# Shaping a minibinder against ribosomal RNA methyltransferase H

The target is ribosomal RNA large subunit methyltransferase H from Lactobacillus delbrueckii subsp. bulgaricus: MNIKIVCVGKLKEKYFKDGIAEYQKRLSRFAKVEIVQVPDEKAPESLSPAQMEEVKKREGERILSKIKDKEYVYVLAIKGKERASEEFAKELKNLGTYGHSDITFVIGGSLGTSDAVNKRANDLFSFGKLTMPHQLMRLVLIEQIYRAFMINSGSPYHK

The starting design is a 73-residue helical minibinder: MKKTKKEKAKELLEFFTQMFKNNPEEFREQQKDMSITVYEHLLKEGNYEDAQFFSEVSQKAEKIFDELEKEKN

The predicted pose of the binder on its target:
């Protein structure tokens, strides 16, 4: 199974980089994990609604350029479905069983994801209604993926 | 824009609190493991300042979670 995480923007804090790297290392026994970072769009401090949509559109084009037609795509969005770790683990197991070997997670920029990215998504995933800093979202996501694999392997890591 | 450590800690704690309210027992485990994982890695790299920062944030989070659980009971 191949896991890809497509993220907008770069990590600024070493502790996020180091934490994510450790979970990526732990995951390597279960899946090939790739983290793909695309540039964020430079934007002025004050944006009109039209300017915000243009930023999301350009970031979305960069995201979609990293995604092939056959991939199963989760997009992290506030409007997405919240799910317990057992539910998420079952979803990932079912995807593997039904032949989805390439699974991609998308973390948009600070303004969220474009309509085009959302339309590409096979599923929308949410960690809650508050906007999460993208660096924290990456760490939380990769830990949740690791937790899902540990649940599916029967490990005591979960609960 | 550069944020102070105090501002970064506030953002993390707000976010941890939201996730805790959504799924208290599971997130408490998740936050604890993430904090230990990051802390141990930072120690191995000799980054003691960031290790202390993350440890302090984790301790504050645990206090907040304890308080929220008392309000439910």
């Amino acid at each position: 199974m191949n896991i890809k995480i497509v993220c907008v923007g770069k990590l600024k804090e070493k502790y996020f980089k180091d934490g994510i790297a450790e979970y990526q290392k732990r995951l390597s026994r279960f899946a090939k994990v790739e983290i793909v970072q695309v540039p964020d769009e430079k934007a002025p401090e004050s944006l009109s609604p039209a300017q915000m949509e243009e930023v999301k559109k350009r970031e979305g084009e960069r995201i979609l350029s990293k995604i092939k037609d056959k991939e199963y795509v989760y997009v992290l969005a506030i409007k997405g479905k919240e799910r317990a770790s057992e539910e998420f683990a079952k979803e990932l197991k079912n995807l593997g069983t039904y032949g989805h070997s390439d699974i991609t997670f998308v973390i948009g920029g600070s303004l969220g994801t474009s309509d085009a990215v959302n339309k590409r998504a096979n599923d929308l995933f949410s960690f809650g209604k508050l906007t999460m800093p993208h660096q924290l979202m990456r760490l939380v996501l990769i830990e949740q993926i690791y937790r899902a694999f540990m649940i599916n392997s029967g490990s005591p890591y979960h609960k | 824009m550069k944020k102070t450590k105090k501002e970064k800690a506030k953002e993390l704690l707000e976010f941890f609190t939201q996730m805790f309210k959504n799924n208290p027992e599971e997130f408490r485990e998740q936050q604890k493991d993430m904090s230990i994982t990051v802390y141990e890695h930072l120690l191995k790299e000799g980054n003691y300042e960031d290790a202390q920062f993350f440890s302090e944030v984790s301790q504050k989070a645990e206090k907040i979670f304890d308080e929220l659980e008392k309000e439910k009971n």

The site on the target includes a hydrophobic stretch formed by Leu130, Met132, Pro133, Leu136, Leu139 and Val140, followed by the polar Glu143, Gln144 and Arg147. Another target helix mixes aromatic Tyr15 and Tyr23 with charged Lys14, Asp18, Glu22 and Arg26.

All structures and binding effects here are computed, and none has been tested experimentally. Each variant carries one or more swaps and is compared with the incumbent, the best design so far, from which it is made.

## The binder's second helix

The first variant changes binder Gln30 to Phe. The starting design has no reliable placement on the target, so its residues have no assignable contacts. For predicted binding, the swap is harmful. The variant cannot be placed either, leaving no contacts to explain the cost of trading a flexible amide for a ring.

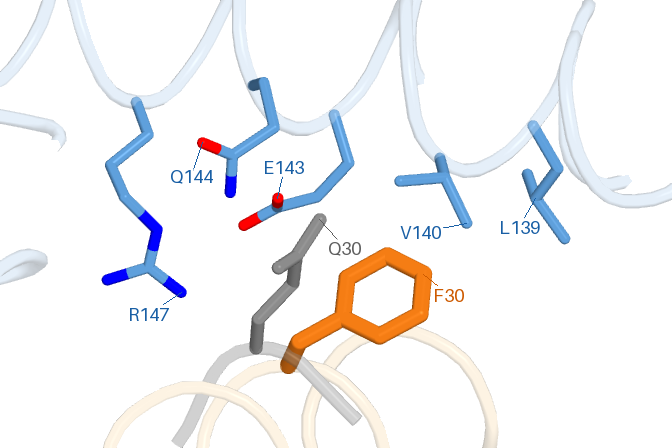
Binder Gln30 (gray) to Phe (orange), with target Val140, Glu143, Gln144 and Arg147 (blue). The close-ups each come from a single predicted structure, whose polar contacts are dashed; only those that persist from model to model count as bonds in the text.

Next, binder Gln30 to Phe comes with Glu26 to Gly, Asp33 to Glu and Thr37 to Pro, all at positions without known partners. In this variant, the modeled interaction is weakened. Its placement remains uncertain. Glycine and proline tend to destabilize helices and may contribute, though Phe30 is already unfavorable alone.

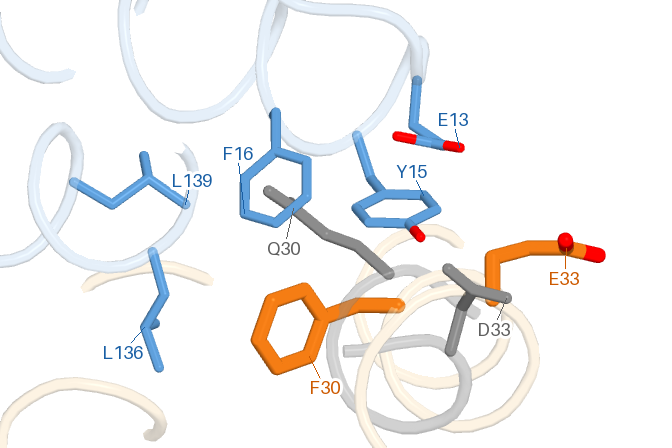
Binder Gln30 to Phe and Asp33 to Glu, with the old binder laid onto the new pose and target Tyr15, Phe16 and Leu136 drawn.

Binder Glu45 to Lys reverses the charge of another residue with no defined contacts. Predicted affinity, with the incumbent as reference, is maintained, and the swap is not kept. Lys45 only grazes target Asp18, probably too lightly for the opposite charges to matter.

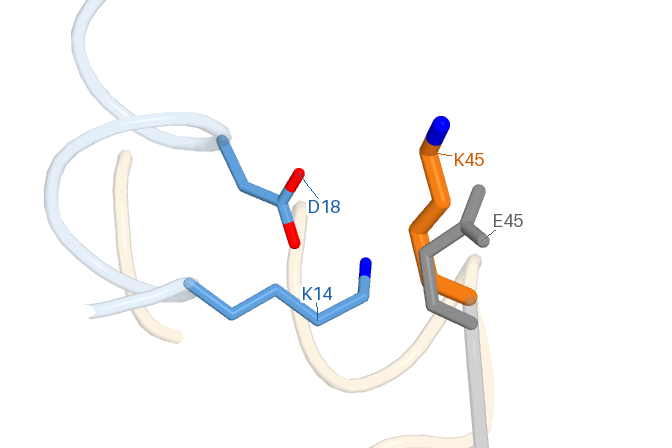
Binder Glu45 to Lys, with target Lys14 and Asp18.

Binder Thr37 to Phe replaces a small branched residue, its partners unresolved, with a large aromatic one. Here the swap lowers predicted binding. No dependable pose emerges, so excess bulk is only a possible explanation.

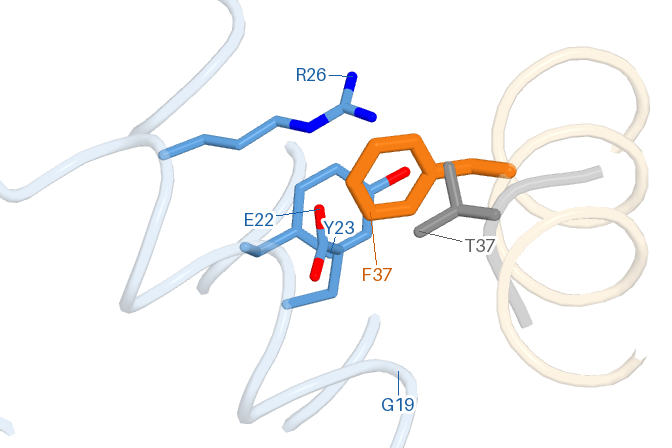
Binder Thr37 to Phe, with target Glu22, Tyr23 and Arg26.

## Around the target's hydrophobic stretch

Binder Gln18 to Glu adds a negative charge to the still unplaced starting design. In this model, the swap appears to leave the binder no better or worse at binding, and it is set aside. Glu18 rests against target Leu130, which offers a carboxylate no complementary charge.

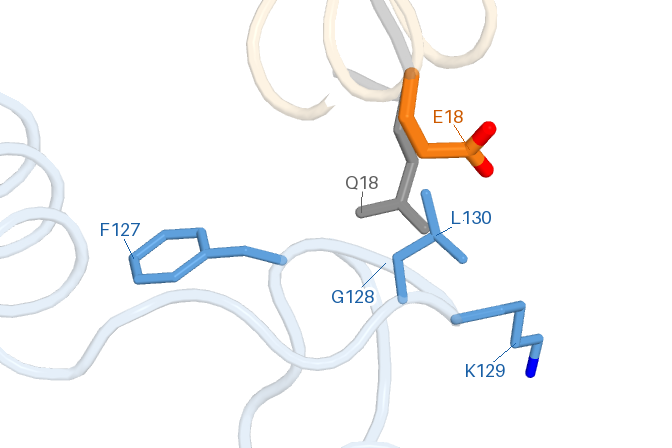
Binder Gln18 to Glu, with target Phe127, Lys129 and Leu130.

Binder Met34 to Ile exchanges a flexible hydrophobic residue of unknown contacts for a branched one. For computed binding, the swap is inconsequential, and Met34 stays. The pose is too uncertain to say why.

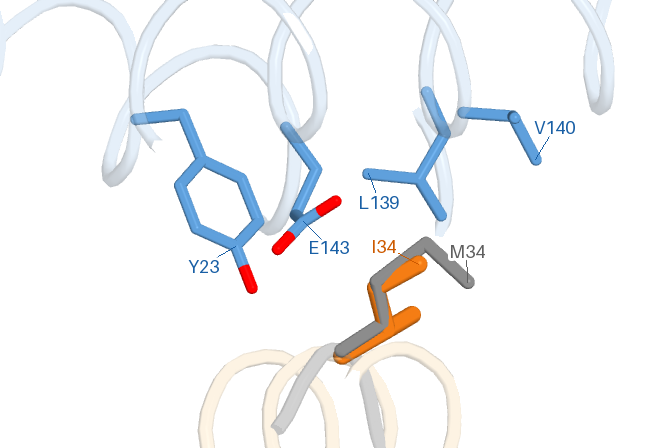
Binder Met34 to Ile, with target Tyr23, Leu139, Val140 and Glu143.

Binder Leu12 to Val shortens a first-helix side chain whose partners are likewise undefined. In this variant, the predicted interaction is preserved, again without a trustworthy pose to interpret. The starting design remains the incumbent.

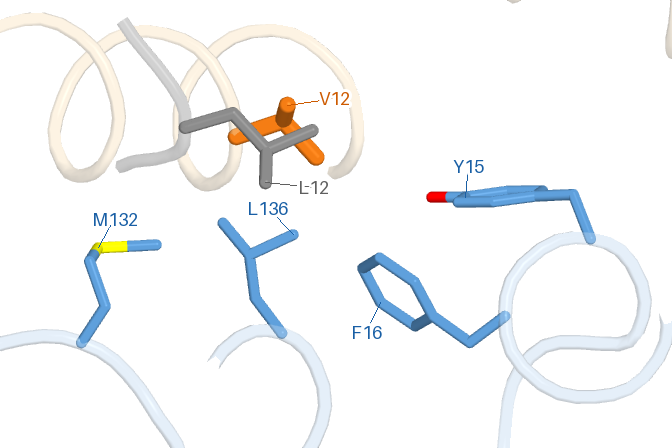
Binder Leu12 to Val, with target Tyr15, Phe16, Met132 and Leu136.

Binder Phe15 to His replaces a nonpolar ring, with no established contacts, by a smaller, polar one. Predicted affinity increases, and this variant becomes the incumbent. The binder now has a defined pose, with His15 against target Pro133 and Leu136. A ring bearing polar atoms may cover these residues while tolerating partial exposure to water better than phenylalanine does.

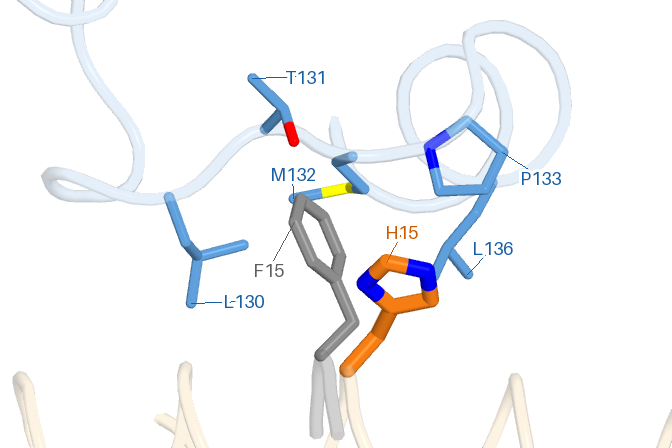
Binder Phe15 to His, with target Met132, Pro133 and Leu136.

## Target Glu143 and its surroundings

The next swap is binder Asp33 to Leu. The aspartate forms a salt bridge with target Arg147 and touches Tyr157, but also lies near the like-charged Glu143. Here the swap lowers predicted binding, and Asp33 stays. The pose becomes uncertain, suggesting that the salt bridge is worth more than relief from the nearby repulsion.

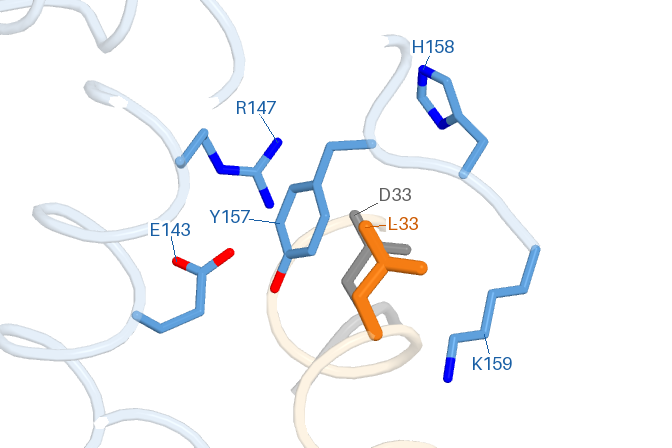
Binder Asp33 to Leu, with target Glu143, Arg147 and Tyr157.

Binder Gln30 to His alters a residue that hydrogen-bonds to target Glu143 and the Val140 backbone while lying against Glu143 and Gln144. In this model, the swap appears to leave the binder worse at binding. It loses its clear placement. Histidine can also form hydrogen bonds, but its rigid ring probably cannot reproduce glutamine's reach and shape.

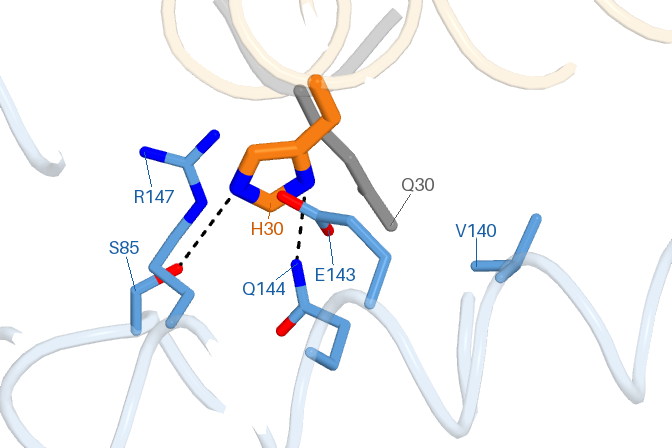
Binder Gln30 to His, with target Val140, Glu143 and Gln144.

Another variant combines binder His15 to Gln, Met19 to Val and Thr37 to Gln. His15 covers target Pro133 and Leu136, and Met19 meets target Met132 and Val140. Thr37 sits against target Glu22, Tyr23 and Arg26, hydrogen-bonding to the tyrosine and arginine. For predicted binding, the combination is very harmful. No reliable pose survives. Losing the ring and shortening the methionine may uncover the hydrophobic stretch, but no single swap can be blamed.

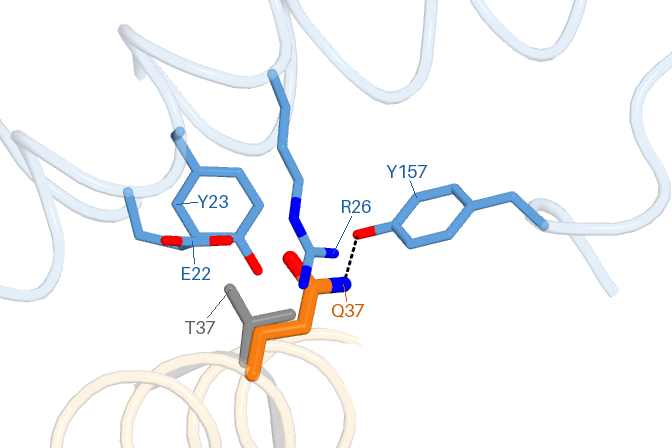
Binder Thr37 to Gln, with target Glu22, Tyr23 and Arg26.

Binder Asn22 to Leu, Gln30 to Asp and His41 to Arg all replace hydrogen-bonding residues. Asn22 bonds to target Glu82, Gln30 to target Val140 and Glu143, and His41 to target Glu22. In this variant, the modeled interaction is greatly weakened, and the pose is unresolved. Leucine's side chain cannot hydrogen-bond, and aspartate would bring negative charge toward target Glu143. Either might contribute, as might the longer arginine.

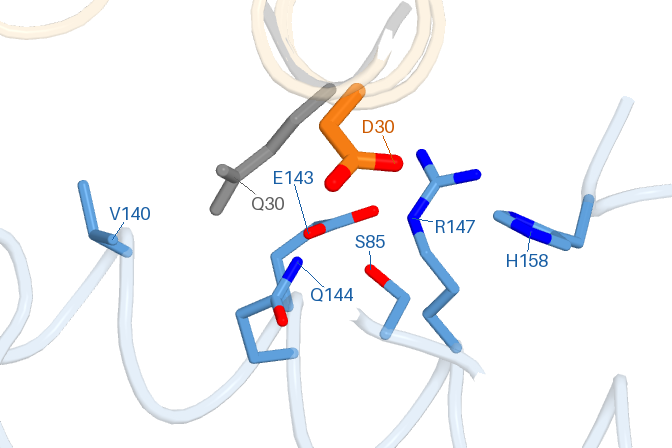
Binder Gln30 to Asp, laid onto the earlier design's pose, with target Val140, Glu143 and Arg147.

Binder Gln30 to Met removes the amide that bonds to target Val140 and Glu143 but keeps a long, unbranched chain. Predicted affinity is maintained, so the incumbent retains glutamine. Met30 fits against target Val140, Glu143 and Gln144. Binder Glu29 loses touch with target Lys159 and binder Met34 with target Val140, while binder Asp33 no longer sits close to target Glu143. Packing and reduced repulsion may offset the losses, which suggests that shape matters at position 30 at least as much as polarity.

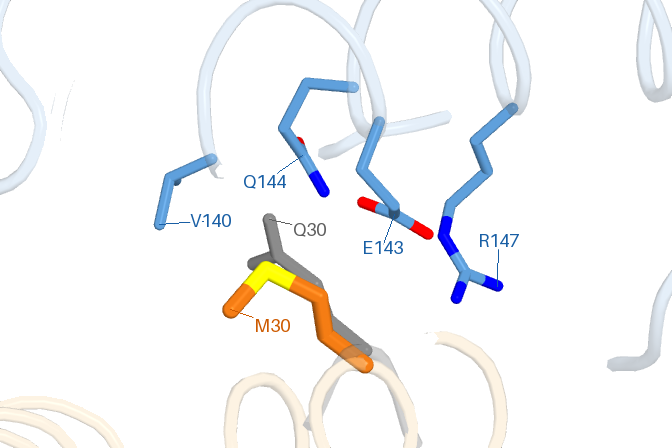
Binder Gln30 to Met, with target Val140, Glu143 and Gln144.

Binder His15 to Phe now accompanies Glu26 to Gly, Asp33 to Glu and Met34 to Phe. His15 touches target Pro133 and Leu136, while Glu26 meets target Ala84 and hydrogen-bonds to Ser85. Asp33 pairs with target Arg147, and Met34 lies against target Leu139, Val140 and Glu143. Here the swaps sharply lower predicted binding. The binder has no settled position. Phe15 undoes an earlier gain and Gly26 has no side chain to offer target Ser85, but the individual costs cannot be separated.

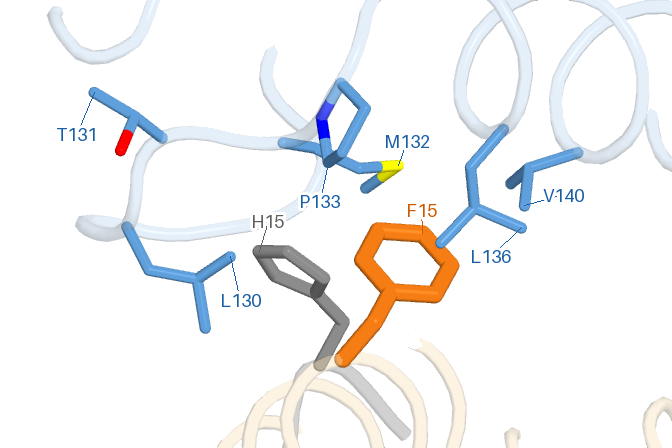
Binder His15 to Phe, laid onto the earlier design's pose, with target Met132, Pro133 and Leu136.

## From target Lys14 and Asp18 across the site

Binder Asn47 to His changes a residue in the loop after the second helix, where asparagine only brushes target Lys14 and Asp18. In this model, the swap appears to leave the binder far better at binding, and the variant becomes the incumbent.

His47 leans on target Lys14 and hydrogen-bonds to Asp18. Binder Val38 gains contact with target Tyr15, and binder Leu42 with target Lys14. The ring plausibly seats this end of the helix more closely. That seems to outweigh a lost salt bridge between binder Glu40 and target Arg26, and the approach of binder Asp50 to the like-charged target Glu13.

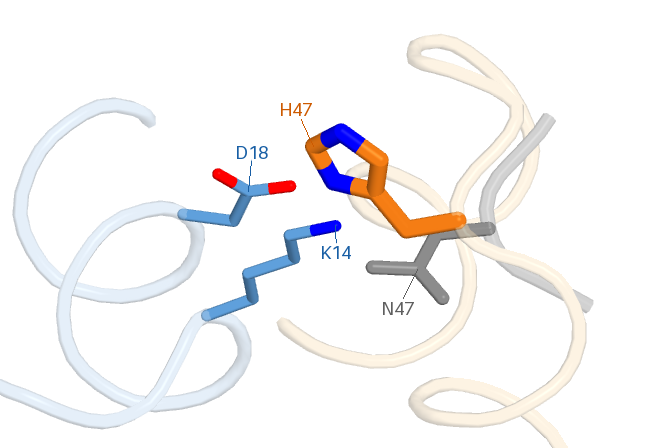
Binder Asn47 to His, with target Lys14 and Asp18.

Binder Gln30 to Gly removes the side chain that still engages target Val140, Glu143 and Gln144. For predicted binding, the swap is severely harmful. The pose is no longer dependable. Unlike methionine, glycine supplies no packing in place of the hydrogen bonds, and it may also loosen the helix.

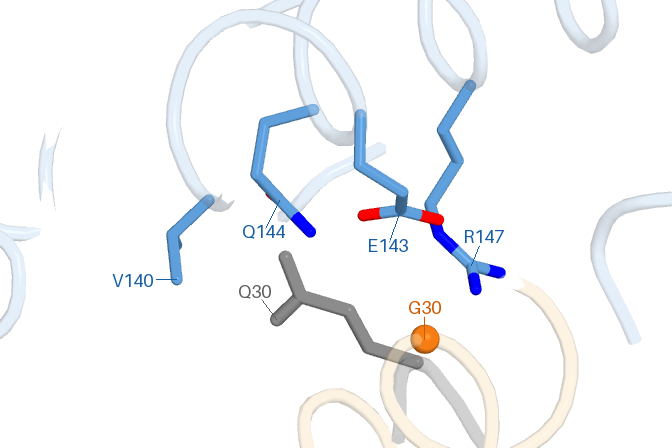
Binder Gln30 to Gly, with target Val140, Glu143 and Gln144.

Binder Lys10 to Glu, His15 to Tyr and Leu42 to Ser come together. Lys10 has no persistent partner, His15 touches target Pro133 and Leu136, and Leu42 touches target Lys14, Tyr15 and Asp18. In this variant, the modeled interaction is strengthened, and all three swaps carry forward.

Binder Tyr15 keeps the histidine's contacts and reaches target Leu130, Ser42 hydrogen-bonds to target Asp18, and Glu10 stays unengaged. The backbone at binder Asp33 and Met34 gains hydrogen bonding to target Tyr23, and binder His41 meets target Ala21, while binder Val38 leaves target Leu139. The larger polar ring and the serine hydroxyl are both plausible contributors, though neither is tested alone.

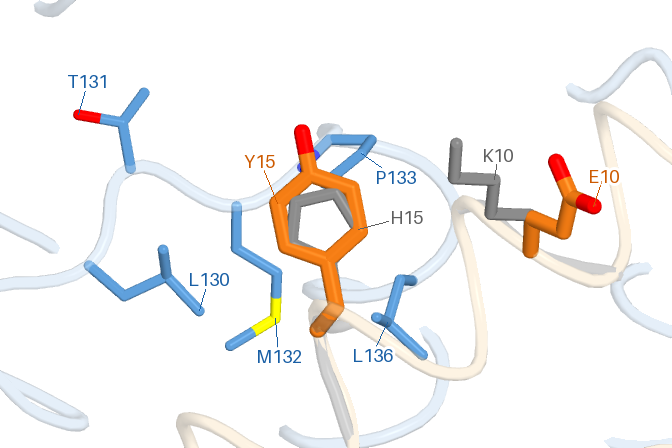
Binder His15 to Tyr and Lys10 to Glu, with target Leu130, Pro133 and Leu136.

The next variant makes binder Met19 to Leu, Gln31 to Leu, Thr37 to Ile and Glu45 to Lys. Met19 touches target Met132 and Val140, and Thr37 hydrogen-bonds to target Tyr23 and Arg26. Gln31 has no lasting contact, and Glu45 skims target Asp18. Predicted affinity increases relative to the incumbent, which this variant replaces.

Leu19 lies against target Leu130 and Met132, and Ile37 against target Glu22, Tyr23 and Arg26. Leu31 and Lys45 add no contacts. Binder Leu12 shifts from target Tyr15 to Leu136, and binder Tyr15 from target Leu130 to Met132. Binder Phe54 gains target Leu139, while binder Gln18 leaves target Leu130. Improved hydrophobic packing may explain the gain, with isoleucine keeping threonine's branched shape, but the credit belongs to the set.

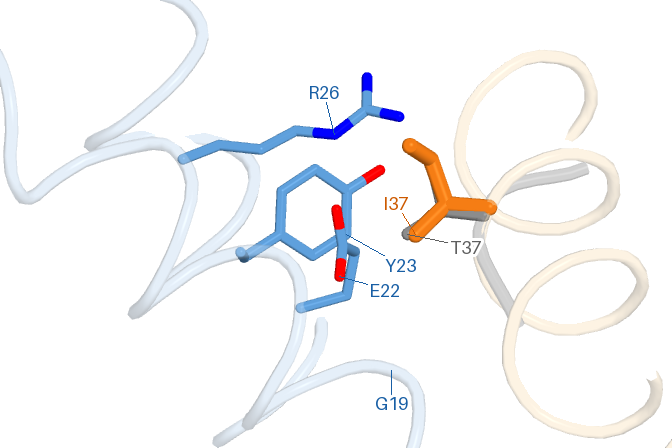
Binder Thr37 to Ile, with target Glu22, Tyr23 and Arg26.

Binder Phe16 to Ser is combined with Ile37 to Tyr, His41 to Val and Ser42 to Arg. Phe16 scarcely reaches target Leu136, and Ile37 rests on target Glu22, Tyr23 and Arg26. His41 and Ser42 hydrogen-bond to target Glu22 and Asp18, respectively. Here the swaps greatly lower predicted binding, and none is kept. With no clear pose, the causes are tentative: larger residues may crowd the target helix, valine forfeits a hydrogen bond, and losing Phe16 may weaken the binder's own core.

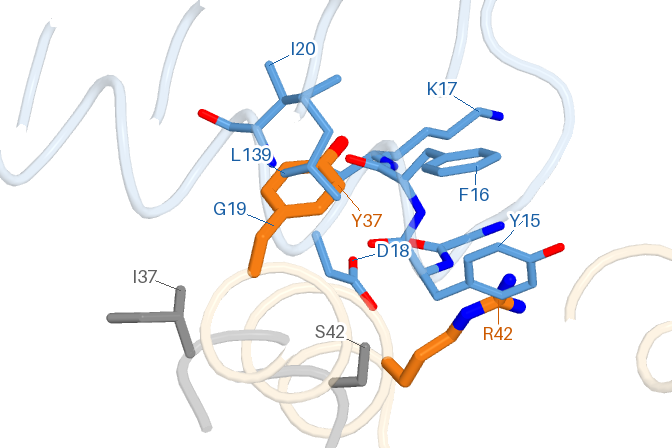
Binder Ile37 to Tyr and Ser42 to Arg, laid onto the earlier design's pose, with target Lys14, Tyr15, Asp18 and Gly19.

## The whole interface

The best design overall is the incumbent that introduces Leu19, Leu31, Ile37 and Lys45: MKKTKKEKAEELLEYFTQLFKNNPEEFREQLKDMSIIVYEHSLKKGHYEDAQFFSEVSQKAEKIFDELEKEKN

It also inherits Glu10, Tyr15, Ser42 and His47. It is predicted to bind far better than the starting design, through a confidently modeled interface.

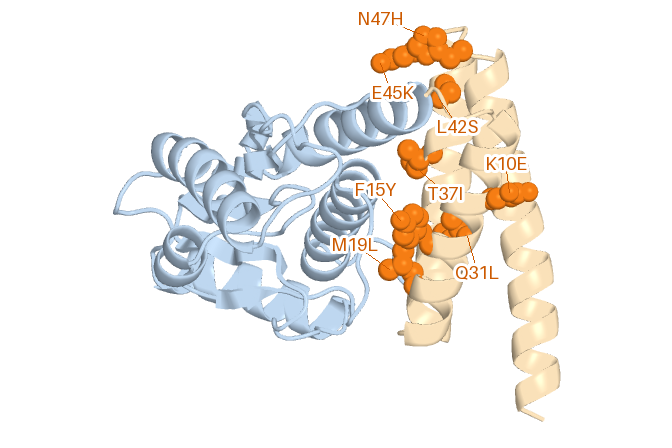
The final complex, with the target pale blue, the binder pale orange and side chains that differ from the start as orange spheres.

Over the target's hydrophobic stretch, the predictions favor a ring with a polar group at binder position 15, supported by nonpolar Leu12, Leu19, Met34 and Phe54. Near target Glu143 and Arg147, they favor a long, unbranched glutamine or methionine at position 30 and a salt-bridging aspartate at 33. In the binder's loop, they strongly favor His47 against target Lys14 and Asp18.

Evidence from combined swaps is less direct. It supports a compact branched residue at binder position 37, and hydrogen-bonding side chains at 22, 26, 41 and 42, facing target Glu82, Ser85, Glu22 and Asp18, respectively.

The predictions argue against rings or glycine at binder position 30, leucine in place of Asp33, and probably large aromatics at 37. They also disfavor combinations that strip away several established contacts without supplying new ones.